Step-by-step mutation of a minibinder against a polymerase/histidinol phosphatase N-terminal domain-containing protein

The target was a polymerase/histidinol phosphatase N-terminal domain-containing protein from a Chloroflexota bacterium, and the sequence used may be only one domain of it. The binder was a small helical protein.

Target sequence: MTPRHDILRLIDPADLAPADSVRPPGGALVELHAHSSNRSRDSGVTVQALIEQAKHRGLDALCLTEHNTLWPDDEIRELSERHEFTVIAGMELGTDVGHVLVFGLPRYHPELLEIDRLHRVVAAEGAVAVLAHPMRHRPGRHPGWEEIQTWFHGVEVINGDHSDTVGGYHHSQTESLGLAAVAGSDAHSRPAVGRVATAVPSYVAGIYDLVRAISNGSAYPVDMRPRRTIE

Starting binder sequence: SEKELWEHFSEFFLSLSDDDFNEIMSNLKKAVDGKITKSEFQKLLYDKFLKYMEEHAPDVDKDDIKDFIEEIASNLMIMGEQNR

Here is the predicted structure of the unmutated complex.
């Protein structure tokens, strides 16, 4: 095999594991982390295109986690009805300790960008908070694992923009602390949707089912990307 | 279709001159090392593949080519990170 043939073997986009091969019986595959051009300035993909791609990949639900804003409930209902597909609204908050995915809060407030306030509000509302992409380098304060256990219900141990995989360092640490290990694509383009997903071993009709699966630790990460190692 | 684009990309990639192949691989390494952006690497790959597609399949939609190349570039970068 020439080096060029070896490279081609490793980069074929059709080598994603089929959704049906990894979906838990009676359960769902959820795109947990996506940004639309409608509400996130750094995204190049409309919400319609995100939904279409999630359906094409065989996913069961799409979470919209826009930067520091929340889609209104009536718009989410209309999108779900129009596309005959479960769409859930959450947020990606740019906090003083990093990016946090939040599901189950009724609105955005700037005070939520401080982790001390955020985790108390999340607890009071019965919501869930997930530390996003802890493997990503960024300036500023980083939480230690004791703080992660205190503030969050889960950790995005696989992010579709990074090479981390099931069983890696972040996954092992998250499991050792009894937190939900999840995956999100961090999609800002159509092709990024659904290369990784969060599996839920029960039916997901909306946000309540997702919040329960993260809070009770039954959600788990799935990486559908092929192995990228040259032998 | 994605299968059709993959077949064209495979032919394109295997047919690259040594100079073009080395340019792509050098820029992949720079992108993996953070010396250029993912977007800059994508553009390099897109420009070369678009030129090939204009010659060999000119009726394929450029937006489909662009989306396909974004996925290929992402896979190349993951490969580059895992094989440092």
């Amino acid at each position: 095999m020439t080096p060029r043939h070896d490279i081609l073997r490793l980069i074929d986009p059709a080598d994603l594991a089929p959704a049906d091969s990894v979906r838990p019986p009676g359960g769902a595959l959820v795109e947990l982390h996506a940004h639309s051009s409608n509400r996130s300035r750094d995204s190049g993909v409309t919400v319609q295109a995100l939904i279409e791609q999630a359906k094409h990949r065989g996913l069961d639900a799409l979470c919209l986690t826009e930067h520091n804003t929340l889609w209104p409930d009536d718009e989410i209902r209309e999108l779900s009805e129009r596309h005959e597909f479960t769409v859930i609204a959450g947020m990606e908050l740019g906090t003083d300790v990093g990016h946090v995915l939040v599901f189950g809060l009724p609105r955005y407030h700037p005070e939520l960008l401080e982790i001390d306030r955020l985790h108390r509000v999340v607890a009071a509302e019965g919501a869930v908070a997930v530390l996003a992409h802890p493997m990503r380098h960024r300036p500023g304060r980083h939480p230690g694992w004791e703080e992660i256990q205190t503030w969050f219900h889960g950790v995005e141990v696989i992010n579709g923009d990074h090479s981390d995989t099931v069983g890696g360092y972040h996954h092992s640490q998250t499991e050792s602390l009894g937190l939900a290990a999840v995956a999100g694509s961090d999609a800002h383009s159509r092709p990024a949707v659904g290369r990784v997903a969060t599996a839920v071993p029960s039916y997901v009709a909306g946000i309540y089912d997702l919040v329960r699966a993260i809070s009770n630790g039954s959600a788990y990460p799935v990486d559908m990307r092929p192995r990228r190692t040259i032998e | 279709s994605e299968k059709e684009l993959w077949e064209h990309f495979s032919e394109f990639f295997l047919s690259l001159s040594d100079d073009d192949f080395n340019e792509i691989m050098s820029n992949l390494k720079k992108a993996v090392d953070g010396k250029i952006t993912k977007s800059e690497f994508q553009k390099l790959l897109y420009d070369k593949f678009l030129k090939y597609m204009e010659e060999h399949a000119p009726d394929v939609d450029k937006d489909d080519i662009k989306d396909f190349i974004e996925e290929i570039a992402s896979n190349l970068m993951i490969m580059g990170e895992q094989n440092r």

Structures and outcomes alike were computed, each effect being judged from how a structure prediction model rated the interface, and none was confirmed by experiment.

The first step combined three mutations in the starting binder, the first template: Phe9Asp and Leu14Ser in helix 1, and Asn75Glu in helix 4. Together they were predicted to destabilize the complex strongly, and the template was kept. In the template, Phe9 packed on the target's Leu8, while Leu14 packed on the target's Arg4, His5 and Leu8 and its backbone hydrogen-bonded to Arg4. Asn75 packed on Ile11 and Arg228 of the target, with side-chain hydrogen bonds to the Ile11 backbone, Arg195 and Arg228. The model could not place the mutant reliably, so its new contacts cannot be described. Putting a charged and a small polar side chain where two hydrophobic ones had met Leu8 probably contributed, but the three effects cannot be separated.

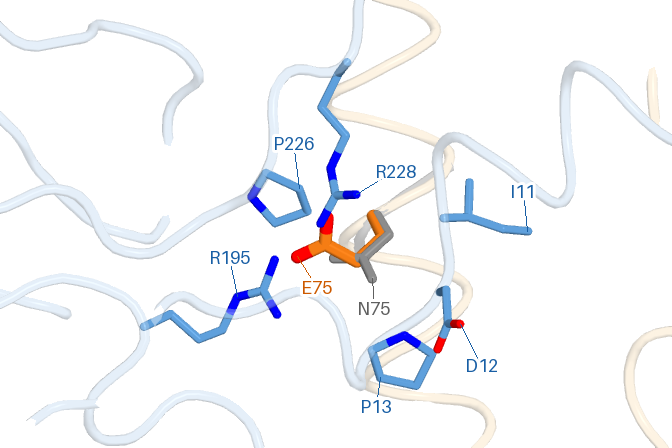
Close-up of Asn75Glu, with the variant laid onto the earlier design's pose, the old side chain in gray, the new one in orange, and target residues Ile11, Asp12, Pro13, Arg195, Pro226 and Arg228 in blue. Throughout, dashed lines are the polar contacts of just the one model drawn; the text counts only contacts that most of the models share.

The next step brought together Trp6Tyr in helix 1 and Glu70Gln and Asn75Trp in helix 4. Computed binding stayed about level, so the template did not change. Trp6 had packed on the target's Leu8, Ile11, Asp12 and Pro13 and hydrogen-bonded to Asp12; Tyr6 kept only Asp12 and Pro13 as packing partners and hydrogen-bonded to the Leu8 backbone instead. Glu70 had hydrogen-bonded to the target's Ser189 and packed on Pro191, whereas Gln70 only packed on Ser189. Trp75 gave up the hydrogen bonds of Asn75 but spread over Ile11, Arg225, Pro226 and Arg228. The wider aromatic contact may have offset the lost polar ones, though the combination does not show what each mutation did.

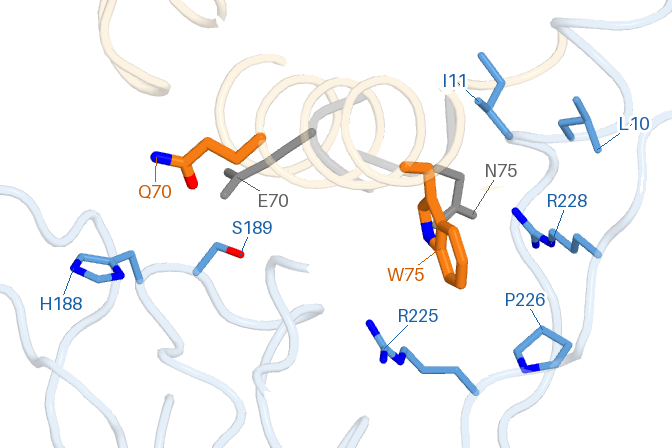
Close-up of Asn75Trp and Glu70Gln, with target residues Leu10, Ile11, His188, Ser189, Arg225, Pro226 and Arg228 drawn.

Gln82Lys, near the end of helix 4, was then tried alone. The modelled interaction became much stronger, and the mutant became the new template. Gln82 had packed on the target's Arg228 and hydrogen-bonded to its backbone. Lys82 packed on Arg227 and Thr229 instead, which left its positive charge close to that of Arg227. Elsewhere, the binder's Asn75 lost its contacts with Arg228 and gained packing on Pro226. The contacts do not explain so large a gain: a lysine beside an arginine would normally be expected to cost something.

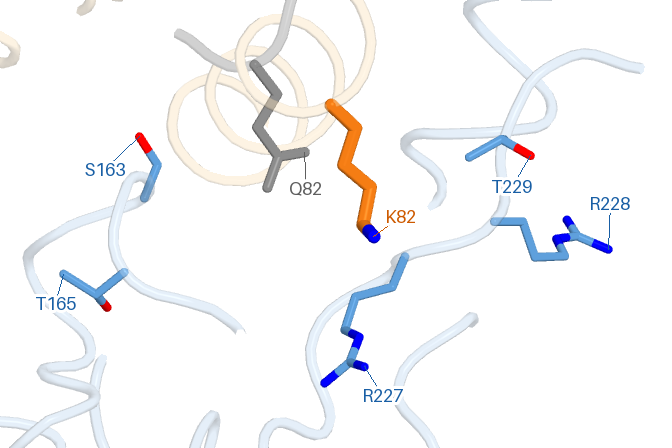
Close-up of Gln82Lys, with target residues Ser163, Thr165, Arg227, Arg228 and Thr229 drawn.

Lys38Ser, in helix 3, was made on this template. It was expected to reduce affinity, and was not carried forward. Lys38 had formed a salt bridge with the target's Asp161, while Ser38 made no lasting contact with the target. The binder's Ser74 did gain a hydrogen bond to Arg195, but this evidently did not compensate. The likely reason is the loss of a positive charge facing an acidic residue, since serine is both shorter and uncharged.

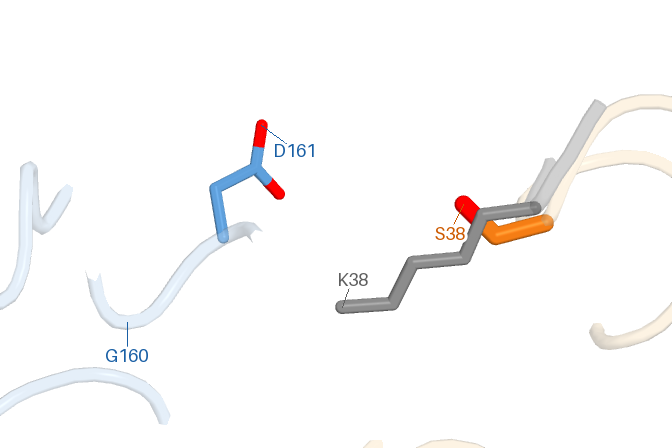
Close-up of Lys38Ser, with target residues Gly160 and Asp161 drawn.

Three helix 4 mutations followed together: Ser74Tyr, Gly80Ala and Lys82Gln, the last restoring the original residue at position 82. The set was predicted to stabilize the complex, and all three passed into the new template. Ser74 had only grazed the target's Arg195. Tyr74 packed on Arg195 and Arg225 and hydrogen-bonded to Arg225 and to the backbone of Gly160. Neither Gly80 nor Ala80 touched the target steadily. Gln82 exchanged lysine's packing on Arg227 and Thr229 for a hydrogen bond to the Arg228 backbone. Further along the interface, the binder's Asp67 gained a salt bridge with Arg190, and Lys38 added a hydrogen bond to the Asp161 backbone. The larger, aromatic side chain at position 74 is a plausible source of the gain, but the step did not isolate it.

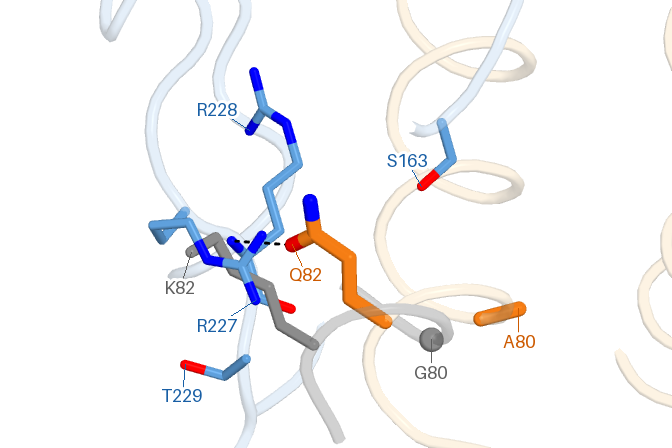
Close-up of Lys82Gln and Gly80Ala, with target residues Ser163, Arg227, Arg228 and Thr229 drawn.

Tyr74Gln tested position 74 by itself. Computed binding went down sharply, and tyrosine stayed in the template. Gln74 kept the hydrogen bond to the target's Gly160 backbone and the packing on Arg195, but lost both the packing on Arg225 and the hydrogen bond to it. The binder's Asp67 also lost its salt bridge with Arg190. Glutamine is polar but has no aromatic ring, so the missing contact with Arg225 is a reasonable explanation for the drop.

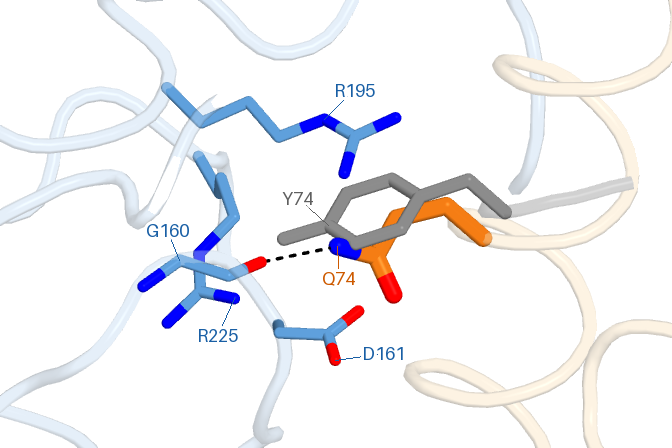
Close-up of Tyr74Gln, with target residues Gly160, Asp161, Arg195 and Arg225 drawn.

Asp67Leu, also in helix 4, was the next mutation. It was predicted to destabilize the complex by a wide margin, so Asp67 was retained. The aspartate had formed a salt bridge with the target's Arg190 and packed on Pro191; the leucine made no steady contact with either. Hydrogen bonds were also lost from Lys38 to the Asp161 backbone, from Glu70 to Ser189 and from Tyr74 to Arg225. Leucine carries no charge to pair with Arg190, which probably accounts for at least part of the loss.

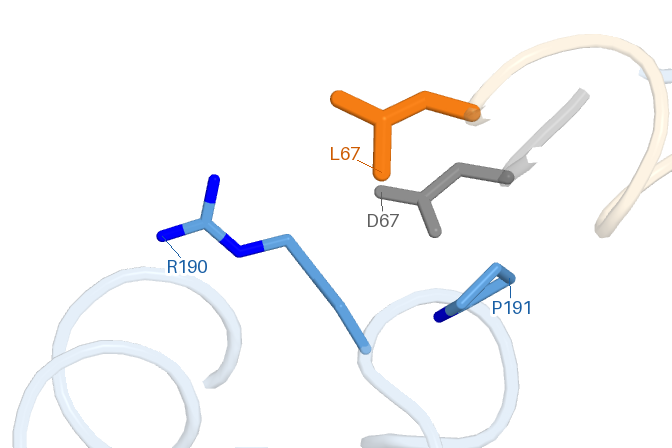
Close-up of Asp67Leu, with target residues Arg190 and Pro191 drawn.

Leu76Met exchanged one hydrophobic side chain for another in helix 4. The modelled interaction got weaker, and the template remained as it was. Both Leu76 and Met76 packed on the target's Ile11, and the binder's Glu2 even gained packing on Pro13. The listed contacts therefore give no reason for the decline.

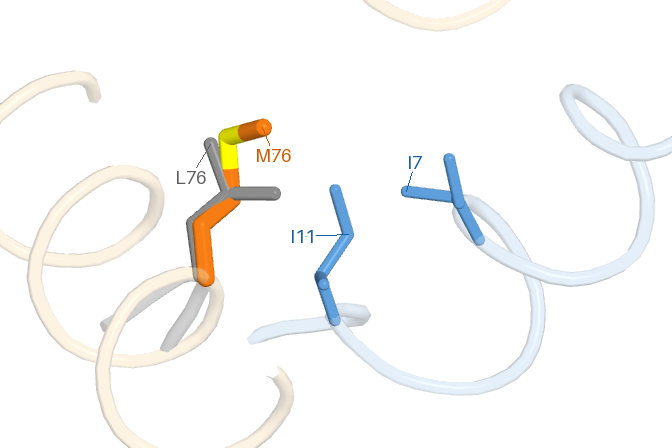
Close-up of Leu76Met, with target residues Ile7 and Ile11 drawn.

A triple change came next: Phe9Gln and Leu14Glu in helix 1, with Leu76His in helix 4. It was expected to reduce affinity greatly, and none of it was kept. In the template, Phe9 packed on the target's Leu8, Leu14 on Arg4, His5 and Leu8, and Leu76 on Ile11. No reliable placement was obtained for the mutant, so the replacement contacts are unknown. All three mutations put more polar side chains where hydrophobic ones had been, which may be why the interface suffered, but their separate shares remain unresolved.

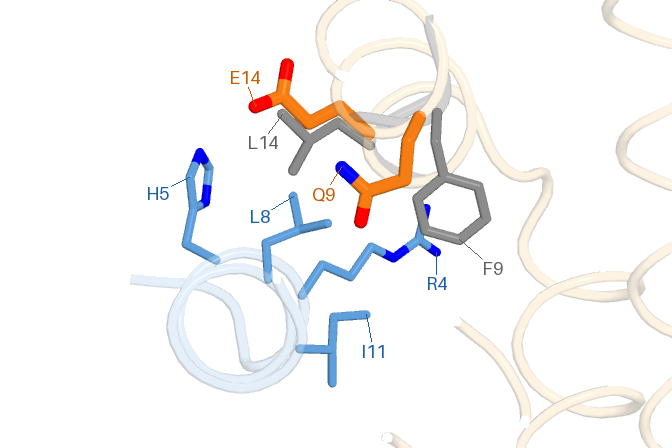
Close-up of Leu14Glu and Phe9Gln, with the variant laid onto the earlier design's pose and target residues Arg4, His5, Leu8 and Ile11 drawn.

Met25Ile, in helix 2, left computed binding essentially unchanged, and methionine stayed in the template. Met25 had packed on the target's Ile7, while Ile25 made only marginal contact with it. Both side chains are hydrophobic, and the flat result suggests that this contact contributed little to the predicted interaction.

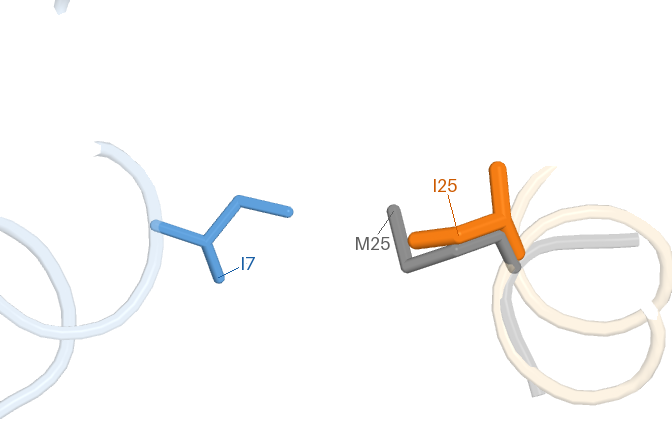
Close-up of Met25Ile, with target residue Ile7 drawn.

Tyr74Trp put a larger aromatic residue at position 74. The complex was predicted to be strongly destabilized, and Tyr74 was kept. Trp74 packed on more of the target, covering Gly160, Asp161, His162, Ser163 and Arg195, but it lost the packing on Arg225 and the hydrogen bonds to Arg225 and the Gly160 backbone. Size and aromaticity were thus not sufficient here; the lost contact with Arg225 is again a likely contributor.

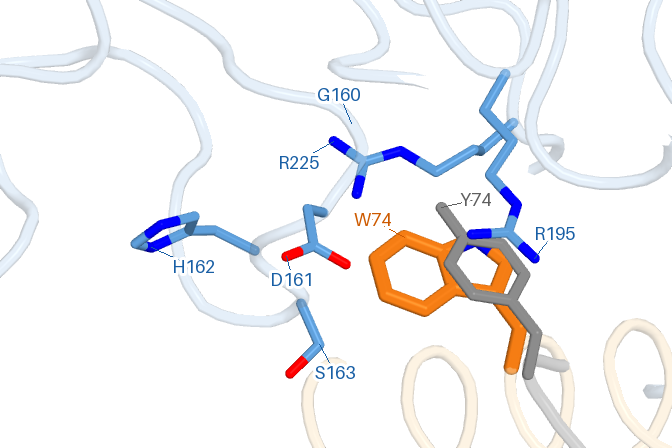
Close-up of Tyr74Trp, with target residues Gly160, Asp161, His162, Ser163, Arg195 and Arg225 drawn.

With Glu81Leu, near the end of helix 4, the modelled interaction got much weaker, and the glutamate was retained. Glu81 had packed on the target's Ser163 and hydrogen-bonded to it. Leu81 packed on Ser163 and Asp164 but could not hydrogen-bond through its hydrocarbon side chain. That lost polar contact probably mattered, although the salt bridge between the binder's Asp67 and Arg190 disappeared as well.

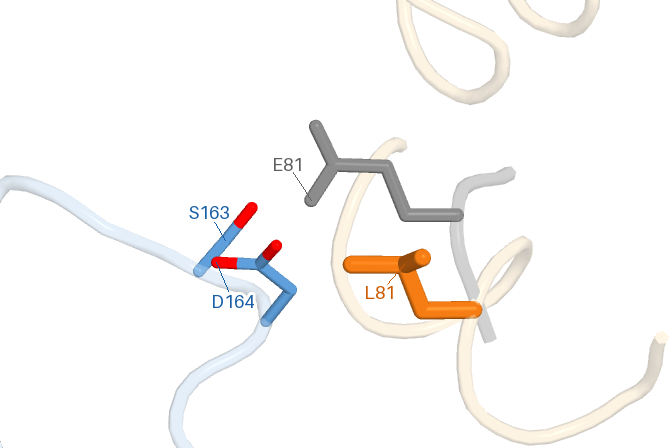
Close-up of Glu81Leu, with target residues Ser163 and Asp164 drawn.

Phe12Trp in helix 1, Thr37Ser in a loop and Tyr74Ser in helix 4 were then combined. Computed binding fell heavily, and the template was left alone. Positions 12 and 37 had no steady contact with the target before or after mutation. Ser74 only grazed Arg195, losing the hydrogen bonds to Arg225 and the Gly160 backbone and the packing on Arg225. Serine is too small to replace tyrosine's contacts, which makes position 74 the likeliest source of the loss, but the other two mutations cannot be ruled out.

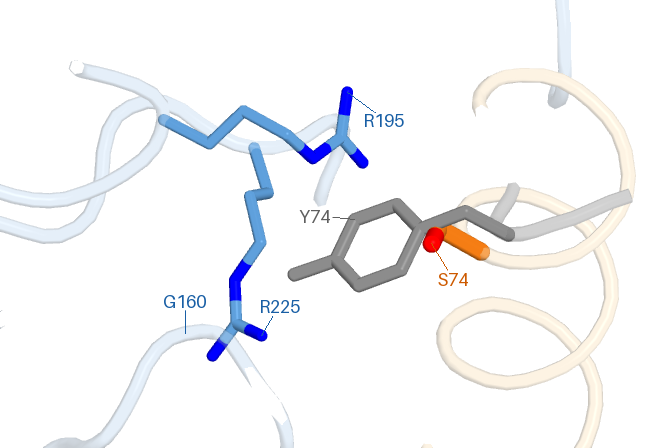
Close-up of Tyr74Ser, with target residues Gly160, Arg195 and Arg225 drawn.

The following step joined Phe13Tyr in helix 1, Lys38Leu in helix 3 and Met79Gln in helix 4. The combination was expected to reduce affinity severely and was set aside. Tyr13 packed on the same target residues as Phe13: Arg4, Ile7 and Leu8. Leu38, however, lost both the salt bridge with Asp161 and the hydrogen bond to its backbone, and Gln79 kept packing on Leu10 but not on Ile7 or Arg228. Loss of the positive charge at position 38 offers a partial explanation, with the individual effects still mixed.

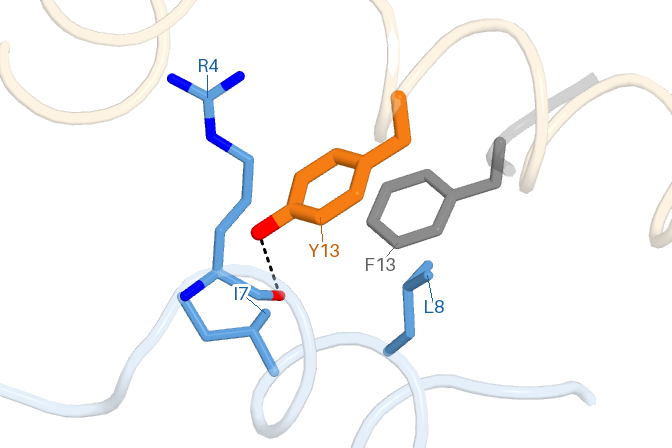
Close-up of Phe13Tyr, with target residues Arg4, Ile7 and Leu8 drawn.

Ile78Asp placed an acidic residue in the middle of the helix 4 contact. It was predicted to stabilize the complex, and it was carried into the template. Ile78 had packed on the target's Ser163 and Arg228. Asp78 still packed on Arg228, but also formed a salt bridge with it and hydrogen-bonded to Ser163. A negative charge beside an arginine, where there had been only a hydrocarbon side chain, is the probable reason for the gain.

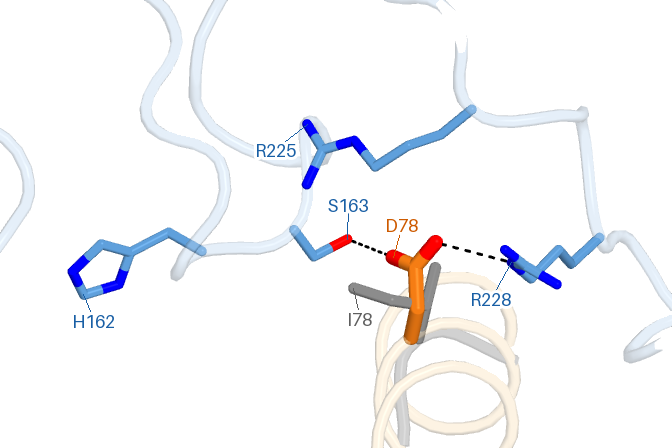
Close-up of Ile78Asp, with target residues His162, Ser163, Arg225 and Arg228 drawn.

This was the best design overall, and its computed binding was far above that of the starting binder. It differed from the start by Ser74Tyr, Ile78Asp and Gly80Ala, with glutamine back at position 82.

Final binder sequence: SEKELWEHFSEFFLSLSDDDFNEIMSNLKKAVDGKITKSEFQKLLYDKFLKYMEEHAPDVDKDDIKDFIEEIAYNLMDMAEQNR

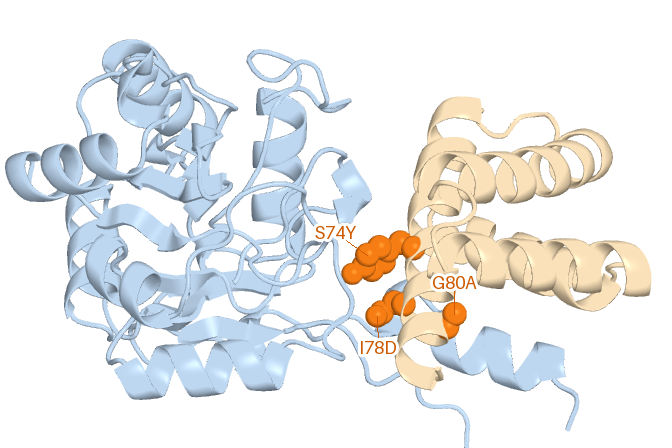
The whole final complex, with the target in pale blue, the binder in pale orange, and the side chains that differ from the start shown as orange spheres.

Taken together, the predictions favored a binder that matched two kinds of surface on this target. Around the target's Leu8 and Ile11, they favored hydrophobic side chains at binder positions 9, 14 and 76. Polar replacements there failed only in combinations, so their separate costs are unknown, but even the mild change Leu76Met was unfavorable. Position 25 was more tolerant, accepting methionine or isoleucine equally well.

The arginine-rich part of the target favored well-placed acidic and aromatic groups: Asp67 facing Arg190, Asp78 facing Arg228, and Tyr74 reaching Arg225. Glutamine and tryptophan were both poor substitutes for Tyr74 when tested alone, so neither polarity nor a large ring was enough by itself. Glu81 was favored beside Ser163, where leucine was not. Lys38 suited Asp161; serine weakened the prediction, and leucine was part of a combination that did so strongly.

Two positions call for caution. Asn75 was replaced only within combinations: the set with glutamate did badly and the set with tryptophan broke even. At position 82, lysine was favored over glutamine in the original background, yet glutamine was present in the best design, so the preference may depend on neighboring residues. The benefit of Gly80Ala was never isolated. Overall, the predictions advise against removing charges that pair with the target, putting polar groups into the hydrophobic patch, or judging a mutation by the amount of packing alone.